This site asks a binder to cover exposed hydrophobic side chains on a set of β-strands while also satisfying the charges and backbone groups around them. The target is a bacterial PD(D/E)XK endonuclease domain-containing protein, and the binder is a 63-residue helical miniprotein. Nothing here is measured: all structures and effects on binding are computed predictions.

Target: MRGHTMSVVFKRIRYVDLNAKQKENYNYQKASAVLADYGYVTLRLSDDWQGADFIAQHIDGRTFIRVQLKSRPAFAKKYIGKDLYIAFFDGASWYLYPHDRVLDQLLDTSQVAQTLSWAERGGYSWRSAPDVLRRLLESYKLSS

Starting binder: MSEAEVERRQERYAAIMLRELRHQAREAGHGSDASQRRFIRDWGNNNLPASIRRALFRLMDRE

Predicted complex (target, then binder):
Amino acid sequence: MRGHTMSVVFKRIRYVDLNAKQKENYNYQKASAVLADYGYVTLRLSDDWQGADFIAQHIDGRTFIRVQLKSRPAFAKKYIGKDLYIAFFDGASWYLYPHDRVLDQLLDTSQVAQTLSWAERGGYSWRSAPDVLRRLLESYKLSS
Amino acid sequence: MSEAEVERRQERYAAIMLRELRHQAREAGHGSDASQRRFIRDWGNNNLPASIRRALFRLMDRE
């Protein structure tokens, strides 16, 4: 006698229960899915190509971006001059912003450059974005 | 952007794609050059519009 089930039960997971590699894969899949609505096909990079986690190319065959995935808005001195975009999810929406341009605007409008983090660690990352950064990022929100 | 600038970017990104797709072909079990080229052609045909696809295949053919 043989019995088995052919159906799969789909239970939603909690992001917090994923390990580090699973979180990286999850974030890539979600970012790629939202970019598909904008006409992009993504290719994940196995190497850290000067800070990029994936490339995205537009169905027009003419537009290309290099993207670094982050869990929150972030800037790093090592990303300067590399023509990188940063992608993060804030709990409601995906954002995709040009690293250097937004950094320049942030430094022009705040005292962030004077922080110990920038001077010693060469980067910024915020659990909760300051108001000036949130305003700068609003034009880079992706809808899905 | 001029057509020359577009073509230069296409060549640059095709090189990035080719290196990564060689890696992915090996991870998928394609050990021979011929098998890897077939994997890359299939991927390009399924995922890329013609102009960047041609740039990718030209670079692959020059290897």

## Variant 1: positions 9, 16 and 49

The binder mutations are R to T at position 9, I to P at 16 and P to A at 49. R9 bonds to the target's D83 and F64 backbone, I16 touches target I55, and P49 rests on target I59 and G61. With these changes, the modelled complex seems about as tightly bound, so the start remains the running best.

T9 only touches F64, P16 meets target W49 and I55, and A49 grazes its loop. Binder R12 takes over the D83 salt bridge, which may offset the loss of R9.

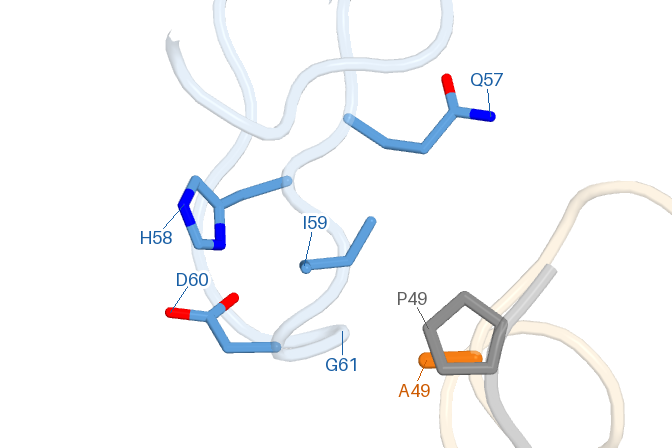
P to A at position 49 beside target I59, D60 and G61, with the old side chain gray, the new one orange and target residues blue. Only one of the repeated predictions is pictured each time, with dashes for its possible hydrogen bonds; the text goes by what most predictions agree on, which may be fewer bonds.

## Variant 2: positions 13, 17 and 20

Here we have Y to R at position 13, M to V at 17 and E to Y at 20. Y13 lies against target I55, F64 and R66, M17 covers L43, I55 and Q57, and E20 hydrogen-bonds to S46. Predicted affinity drops far below the running best.

No reliable pose emerges. Replacing three central residues plausibly removes too much packing and hydrogen bonding, but I can't apportion blame.

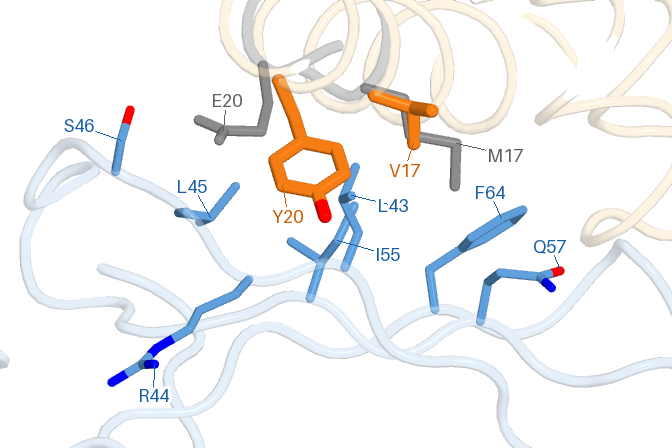
E to Y at position 20 and M to V at 17, overlaid on the earlier pose near target L43, S46, I55 and Q57.

## Variant 3: positions 10, 13 and 20

This variant has Q to E at position 10, Y to F at 13 and E to Q at 20. Q10 bonds to the target's G61 backbone and touches F64, while Y13 and E20 hold the contacts just described. If I had to sum up the prediction, it'd be much worse.

The binder's placement is again uncertain. These mutations preserve shape but alter polar groups, suggesting that shape alone is insufficient.

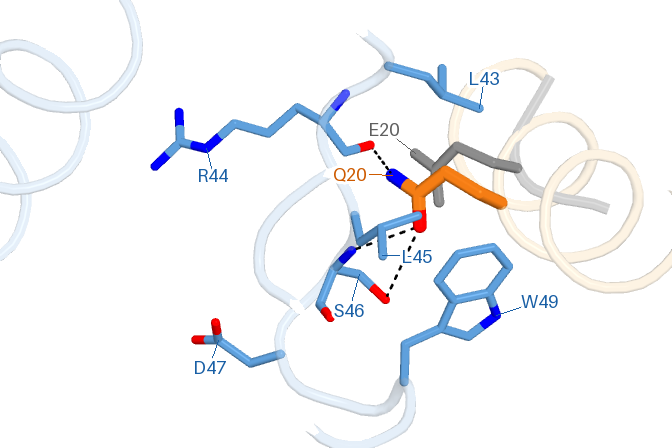
E to Q at position 20 near target L43, L45 and S46.

## Variant 4: positions 19, 35 and 49

Next come R to K at position 19, S to G at 35 and P to A at 49. R19 leans on target W49, S35 has no lasting target contact, and P49 sits on target I59 and G61. Incorporating all three is predicted to boost affinity, and they carry forward as the running best.

K19 still meets W49, G35 stays clear of the target, and A49 only brushes the loop. Binder I52 now reaches target G61. The smaller alanine may let the third helix settle closer, though no mutation is isolated.

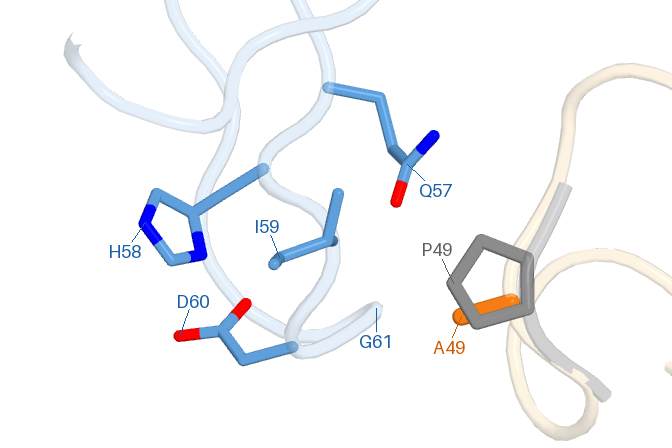
P to A at position 49 near target Q57, I59, D60 and G61.

## Variant 5: position 16

The mutation is I to P at position 16, where isoleucine now touches target W49 and I55. The variant is expected to bind less strongly than the running best.

P16 keeps both partners, but binder Q24 loses a hydrogen bond to the target's R44 backbone, and I52 leaves G61. Proline probably strains the helix, a cost that the accompanying mutations may have masked in variant 1.

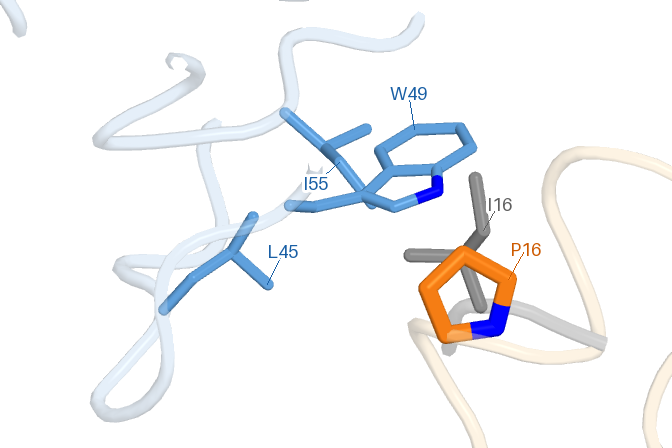
I to P at position 16 beside target L45, W49 and I55.

## Variant 6: positions 3, 49 and 52

This one combines E to R at position 3, A to I at 49 and I to L at 52. E3 pairs with target R62, A49 skims the target loop, and I52 contacts G61 and F64. Its predicted affinity comes out far behind the running best.

I49 presses on I59 and G61, and L52 trades G61 for Q57. R3 makes no stable contact, and binder R9 loses D83. Losing both salt bridges likely outweighs any added packing.

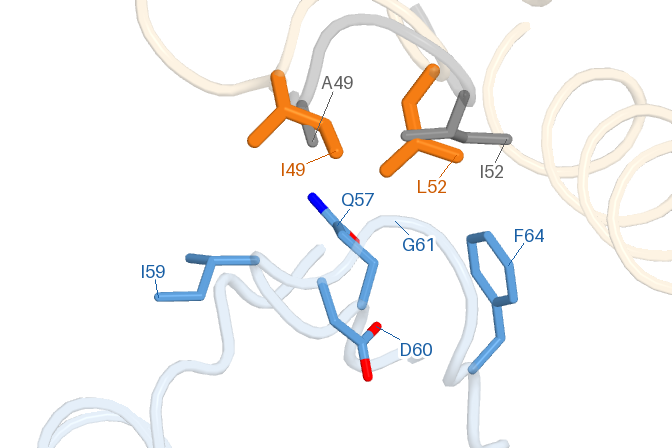
I to L at position 52 and A to I at 49 near target Q57, I59, G61 and F64.

## Variant 7: position 49

Now A goes to K at position 49, where alanine lightly touches target Q57, I59, D60 and G61. With lysine, the modelled complex seems much more loosely bound.

K49 lies against D60 without forming a salt bridge. A long, charged side chain may fit poorly here, but the contacts don't explain so large a drop.

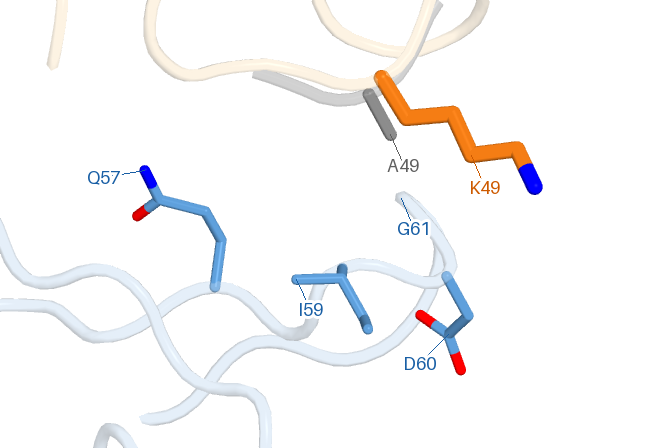
A to K at position 49 beside target I59, D60 and G61.

## Variant 8: position 48

The mutation is L to W at position 48, a loop residue resting on target Q57. Computed affinity decreases sharply relative to the running best.

W48 contacts V41 instead, while binder N47 loses V41, M17 loses Q57 and Y13 loses I65. The bulky ring seems to displace its neighbours.

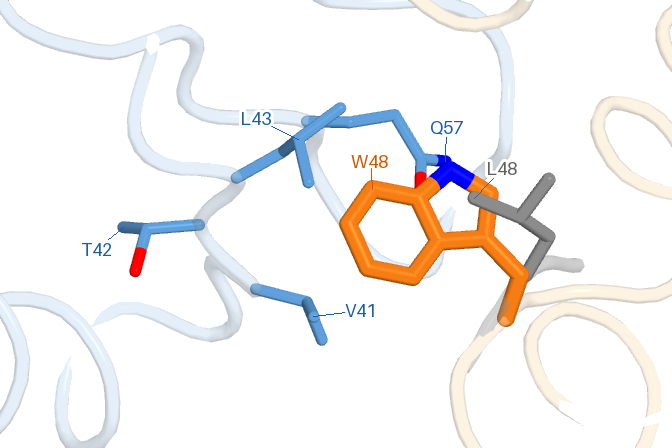
L to W at position 48 near target V41, L43 and Q57.

## Variant 9: positions 12, 16 and 23

Here the changes are R to F at position 12, I to T at 16 and H to F at 23. R12 sits near the like-charged target R66, I16 touches target W49 and I55, and H23 grazes S46. In a word, the prediction is neutral, and the running best stands.

F12 and T16 make only glancing contacts, while F23 rests on S46. Relief of charge repulsion may balance weaker packing at 16.

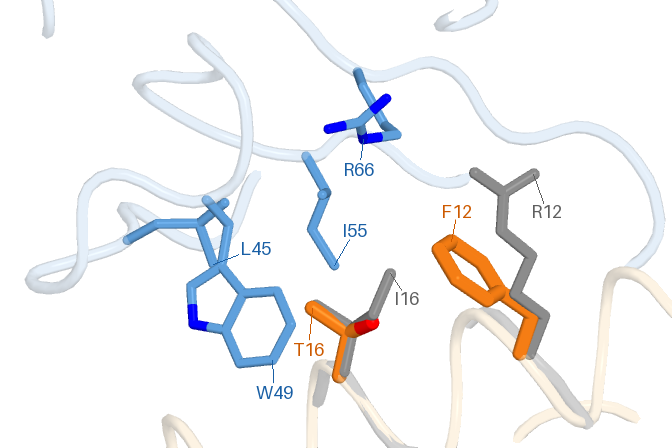
I to T at position 16 and R to F at 12 near target L45, W49, I55 and R66.

## Variant 10: position 21

This is L to F at position 21, where leucine contacts target L43. Incorporating it is predicted to reduce affinity greatly.

F21 still meets L43, but binder M17, N47 and I52 lose target Q57, V41 and G61, respectively. The larger ring probably pushes the surfaces out of alignment.

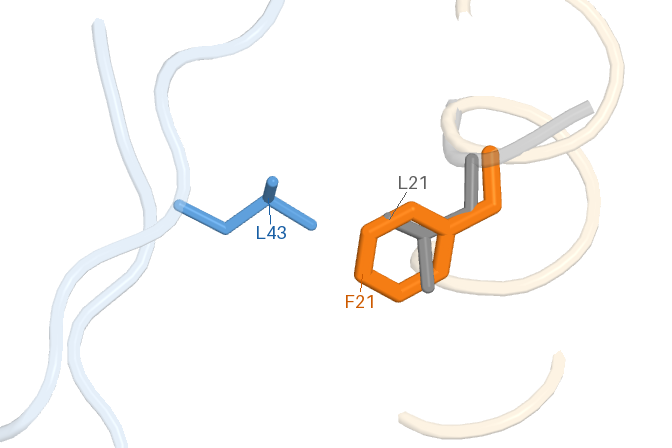
L to F at position 21 beside target L43.

## Variant 11: positions 6, 10 and 13

The mutations are V to I at position 6, Q to L at 10 and Y to F at 13. V6 touches target R62, Q10 bonds to the G61 backbone, and Y13 spans I55, F64, I65 and R66. The modelled variant binds far less strongly than the running best.

I6 hardly reaches R62, and F13 keeps the tyrosine's partners. L10 touches F64 but cannot make the hydrogen bond. That bond and the missing tyrosine hydroxyl are both suspects.

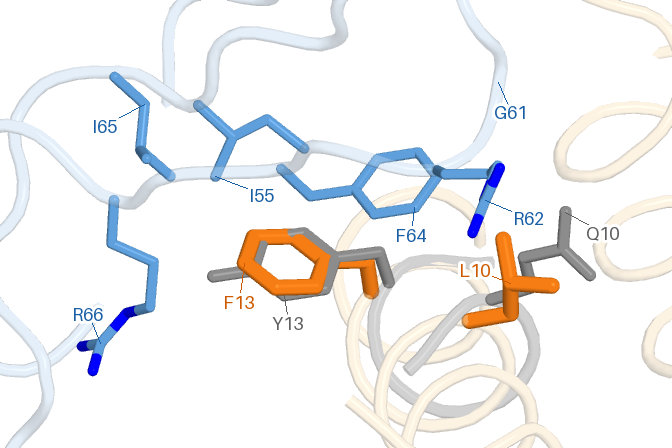
Y to F at position 13 and Q to L at 10 near target I55, G61, F64 and R66.

## Variant 12: position 13

This time Y goes to Q at position 13, replacing the ring that lies on target I55, F64, I65 and R66. Expected affinity comes out far behind the running best.

Q13 reaches only F64, and binder R9 and I52 lose their own holds on that residue's backbone and side chain. Glutamine apparently cannot cover this hydrophobic patch as a broad ring does.

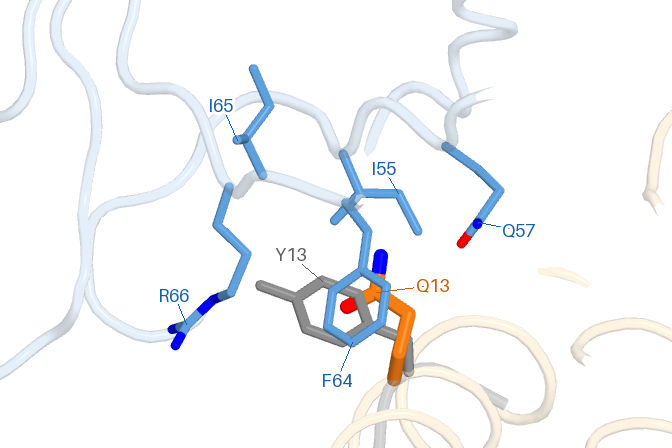
Y to Q at position 13 among target I55, F64, I65 and R66.

## Variant 13: positions 3, 9 and 49

We have E to N at position 3, R to H at 9 and A back to P at 49. E3 and R9 form salt bridges with target R62 and D83, and A49 brushes the loop. With these mutations, the predicted complex seems much more loosely bound.

N3 disengages, H9 merely touches F64, and P49 returns to I59 and G61 as binder I52 leaves G61. Since the starting design accommodates proline, I suspect the lost charge pairs most.

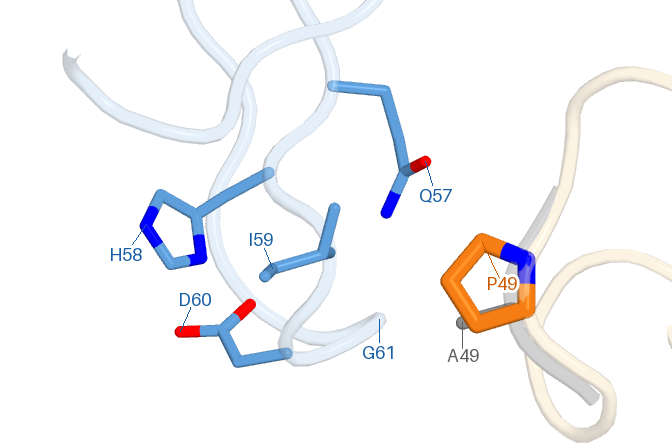
A to P at position 49 beside target I59, D60 and G61.

## Variant 14: positions 19, 47 and 52

This variant carries K to V at position 19, N to W at 47 and I to H at 52. K19 touches target W49, N47 touches V41 and bonds through its backbone to Q57, and I52 contacts G61 and F64. Predicted affinity falls steeply relative to the running best.

V19 and W47 keep those contacts, and H52 adds Q57, R62 and a bond to the H58 backbone. However, binder I16 loses I55 and M17 loses Q57, so the new bulk may disturb the first helix's fit.

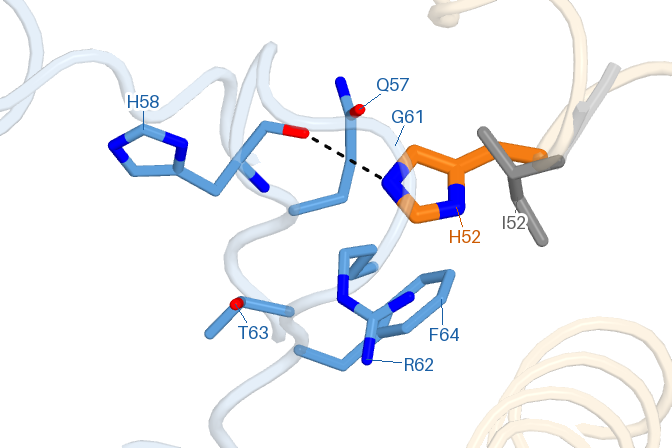
I to H at position 52 near target Q57, H58, G61 and F64.

## Variant 15: position 6

The mutation is V to I at position 6, where valine rests on target R62. Summed up in a word, the predicted effect is neutral, and valine stays.

I6 makes the same contact, so the extra carbon seems immaterial. This points to the other mutations as the cause of the loss in variant 11.

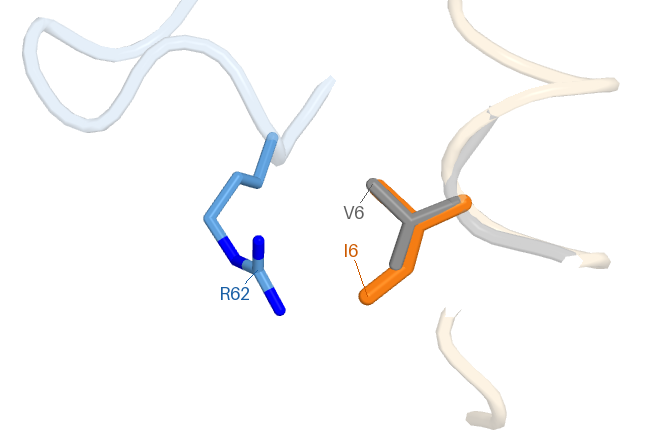
V to I at position 6 beside target R62.

## Variant 16: positions 9, 13 and 16

Here R goes to G at position 9, Y to F at 13 and I to K at 16. R9 bonds to target D83 and F64, Y13 covers the patch around F64, and I16 touches W49 and I55. Incorporating these is expected to reduce affinity heavily.

No dependable pose results. Glycine removes a salt bridge and may weaken the helix, while lysine brings charge to a hydrophobic surface. The role of F13 remains unresolved.

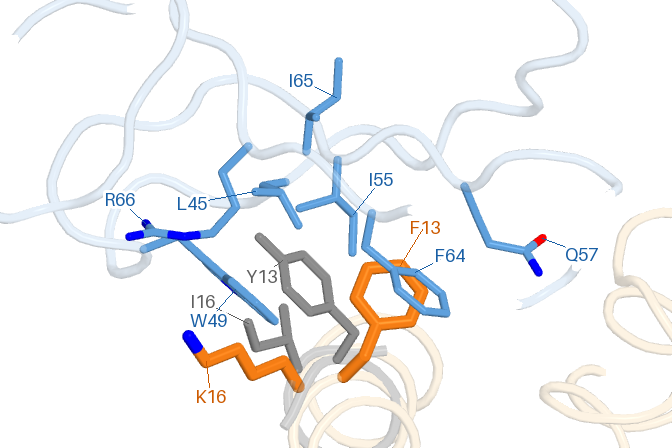
Y to F at position 13 and I to K at 16 near target W49, I55, F64 and R66.

## Variant 17: position 12

This is R to E at position 12, where the binder's arginine sits close to target R66. The variant is predicted to bind more strongly and becomes the running best.

E12 forms a salt bridge with R66, and binder Y13 switches from leaning on R66 to hydrogen-bonding with it. Turning repulsion into attraction is the likely reason.

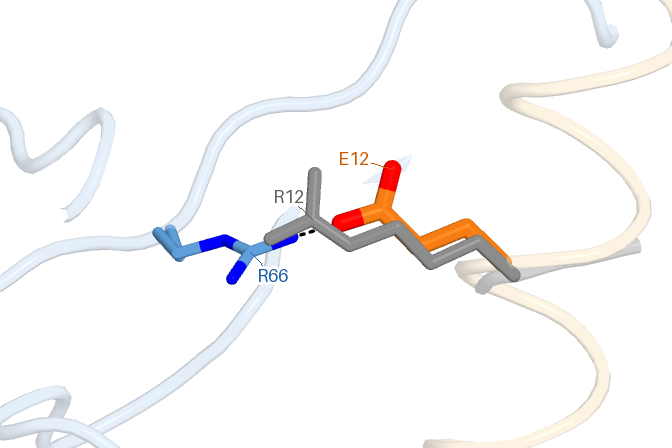
R to E at position 12 beside target R66.

## Variant 18: positions 3, 24 and 51

The mutations are E to L at position 3, Q to Y at 24 and S to G at 51. E3 pairs with target R62, Q24 bonds to the R44 backbone, and S51 grazes D60 and G61. Computed affinity comes out far behind the running best.

L3 and G51 make no lasting contact. Y24 keeps the bond and adds L43, while binder E20 shifts from L43 toward target W49. The lost salt bridge and this rearrangement could both contribute.

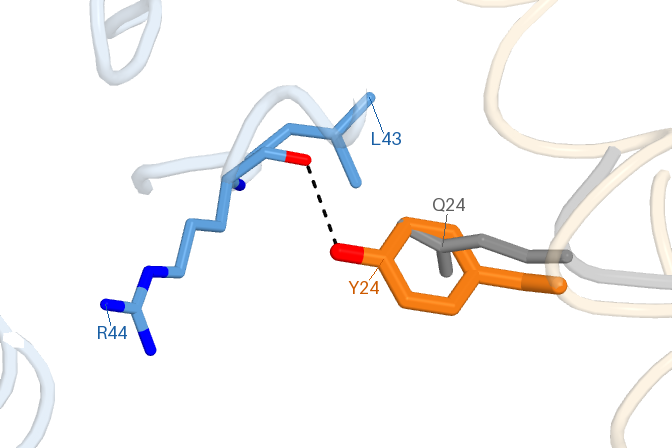
Q to Y at position 24 beside target L43 and R44.

## What the predictions favor

The overall best is variant 17, with R to E at position 12, R to K at 19, S to G at 35 and P to A at 49. Its modelled interface is confident, and its predicted binding is far better than the start's.

Final binder: MSEAEVERRQEEYAAIMLKELRHQAREAGHGSDAGQRRFIRDWGNNNLAASIRRALFRLMDRE

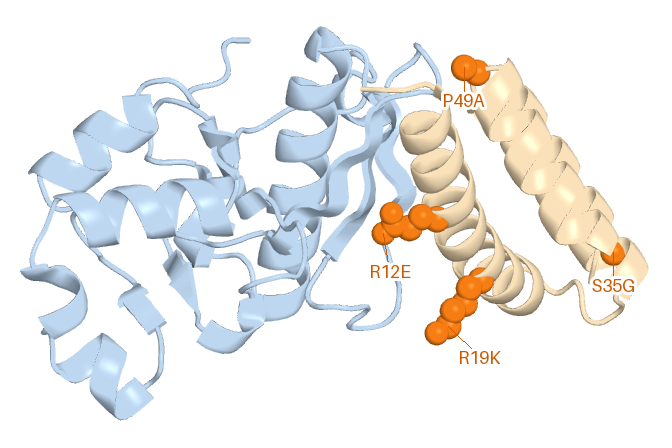
The whole final complex, with the target pale blue, the binder pale orange and side chains that differ from the start as orange spheres.

The predictions favor a close hydrophobic fit over target L43, I55 and F64, supplied by the binder's Y13, I16, M17, L21, W43 and I52. Position 13 appears to need a broad ring, with tyrosine the safest choice. Positions 21 and 48 prefer leucine to the aromatics tried, and alanine suits 49, while position 6 accepts valine or isoleucine.

Around this core, they favor complementary charges: binder E3 to target R62, R9 to D83 and E12 to R66. Binder Q10, E20 and Q24 add hydrogen bonds to target G61, S46 and R44. Of these polar positions, only 12 is tested alone, so the others rest on weaker evidence. Avoid arginine facing target R66, proline at 16, lysine at 49, and extra bulk that gains one contact while disrupting its neighbours.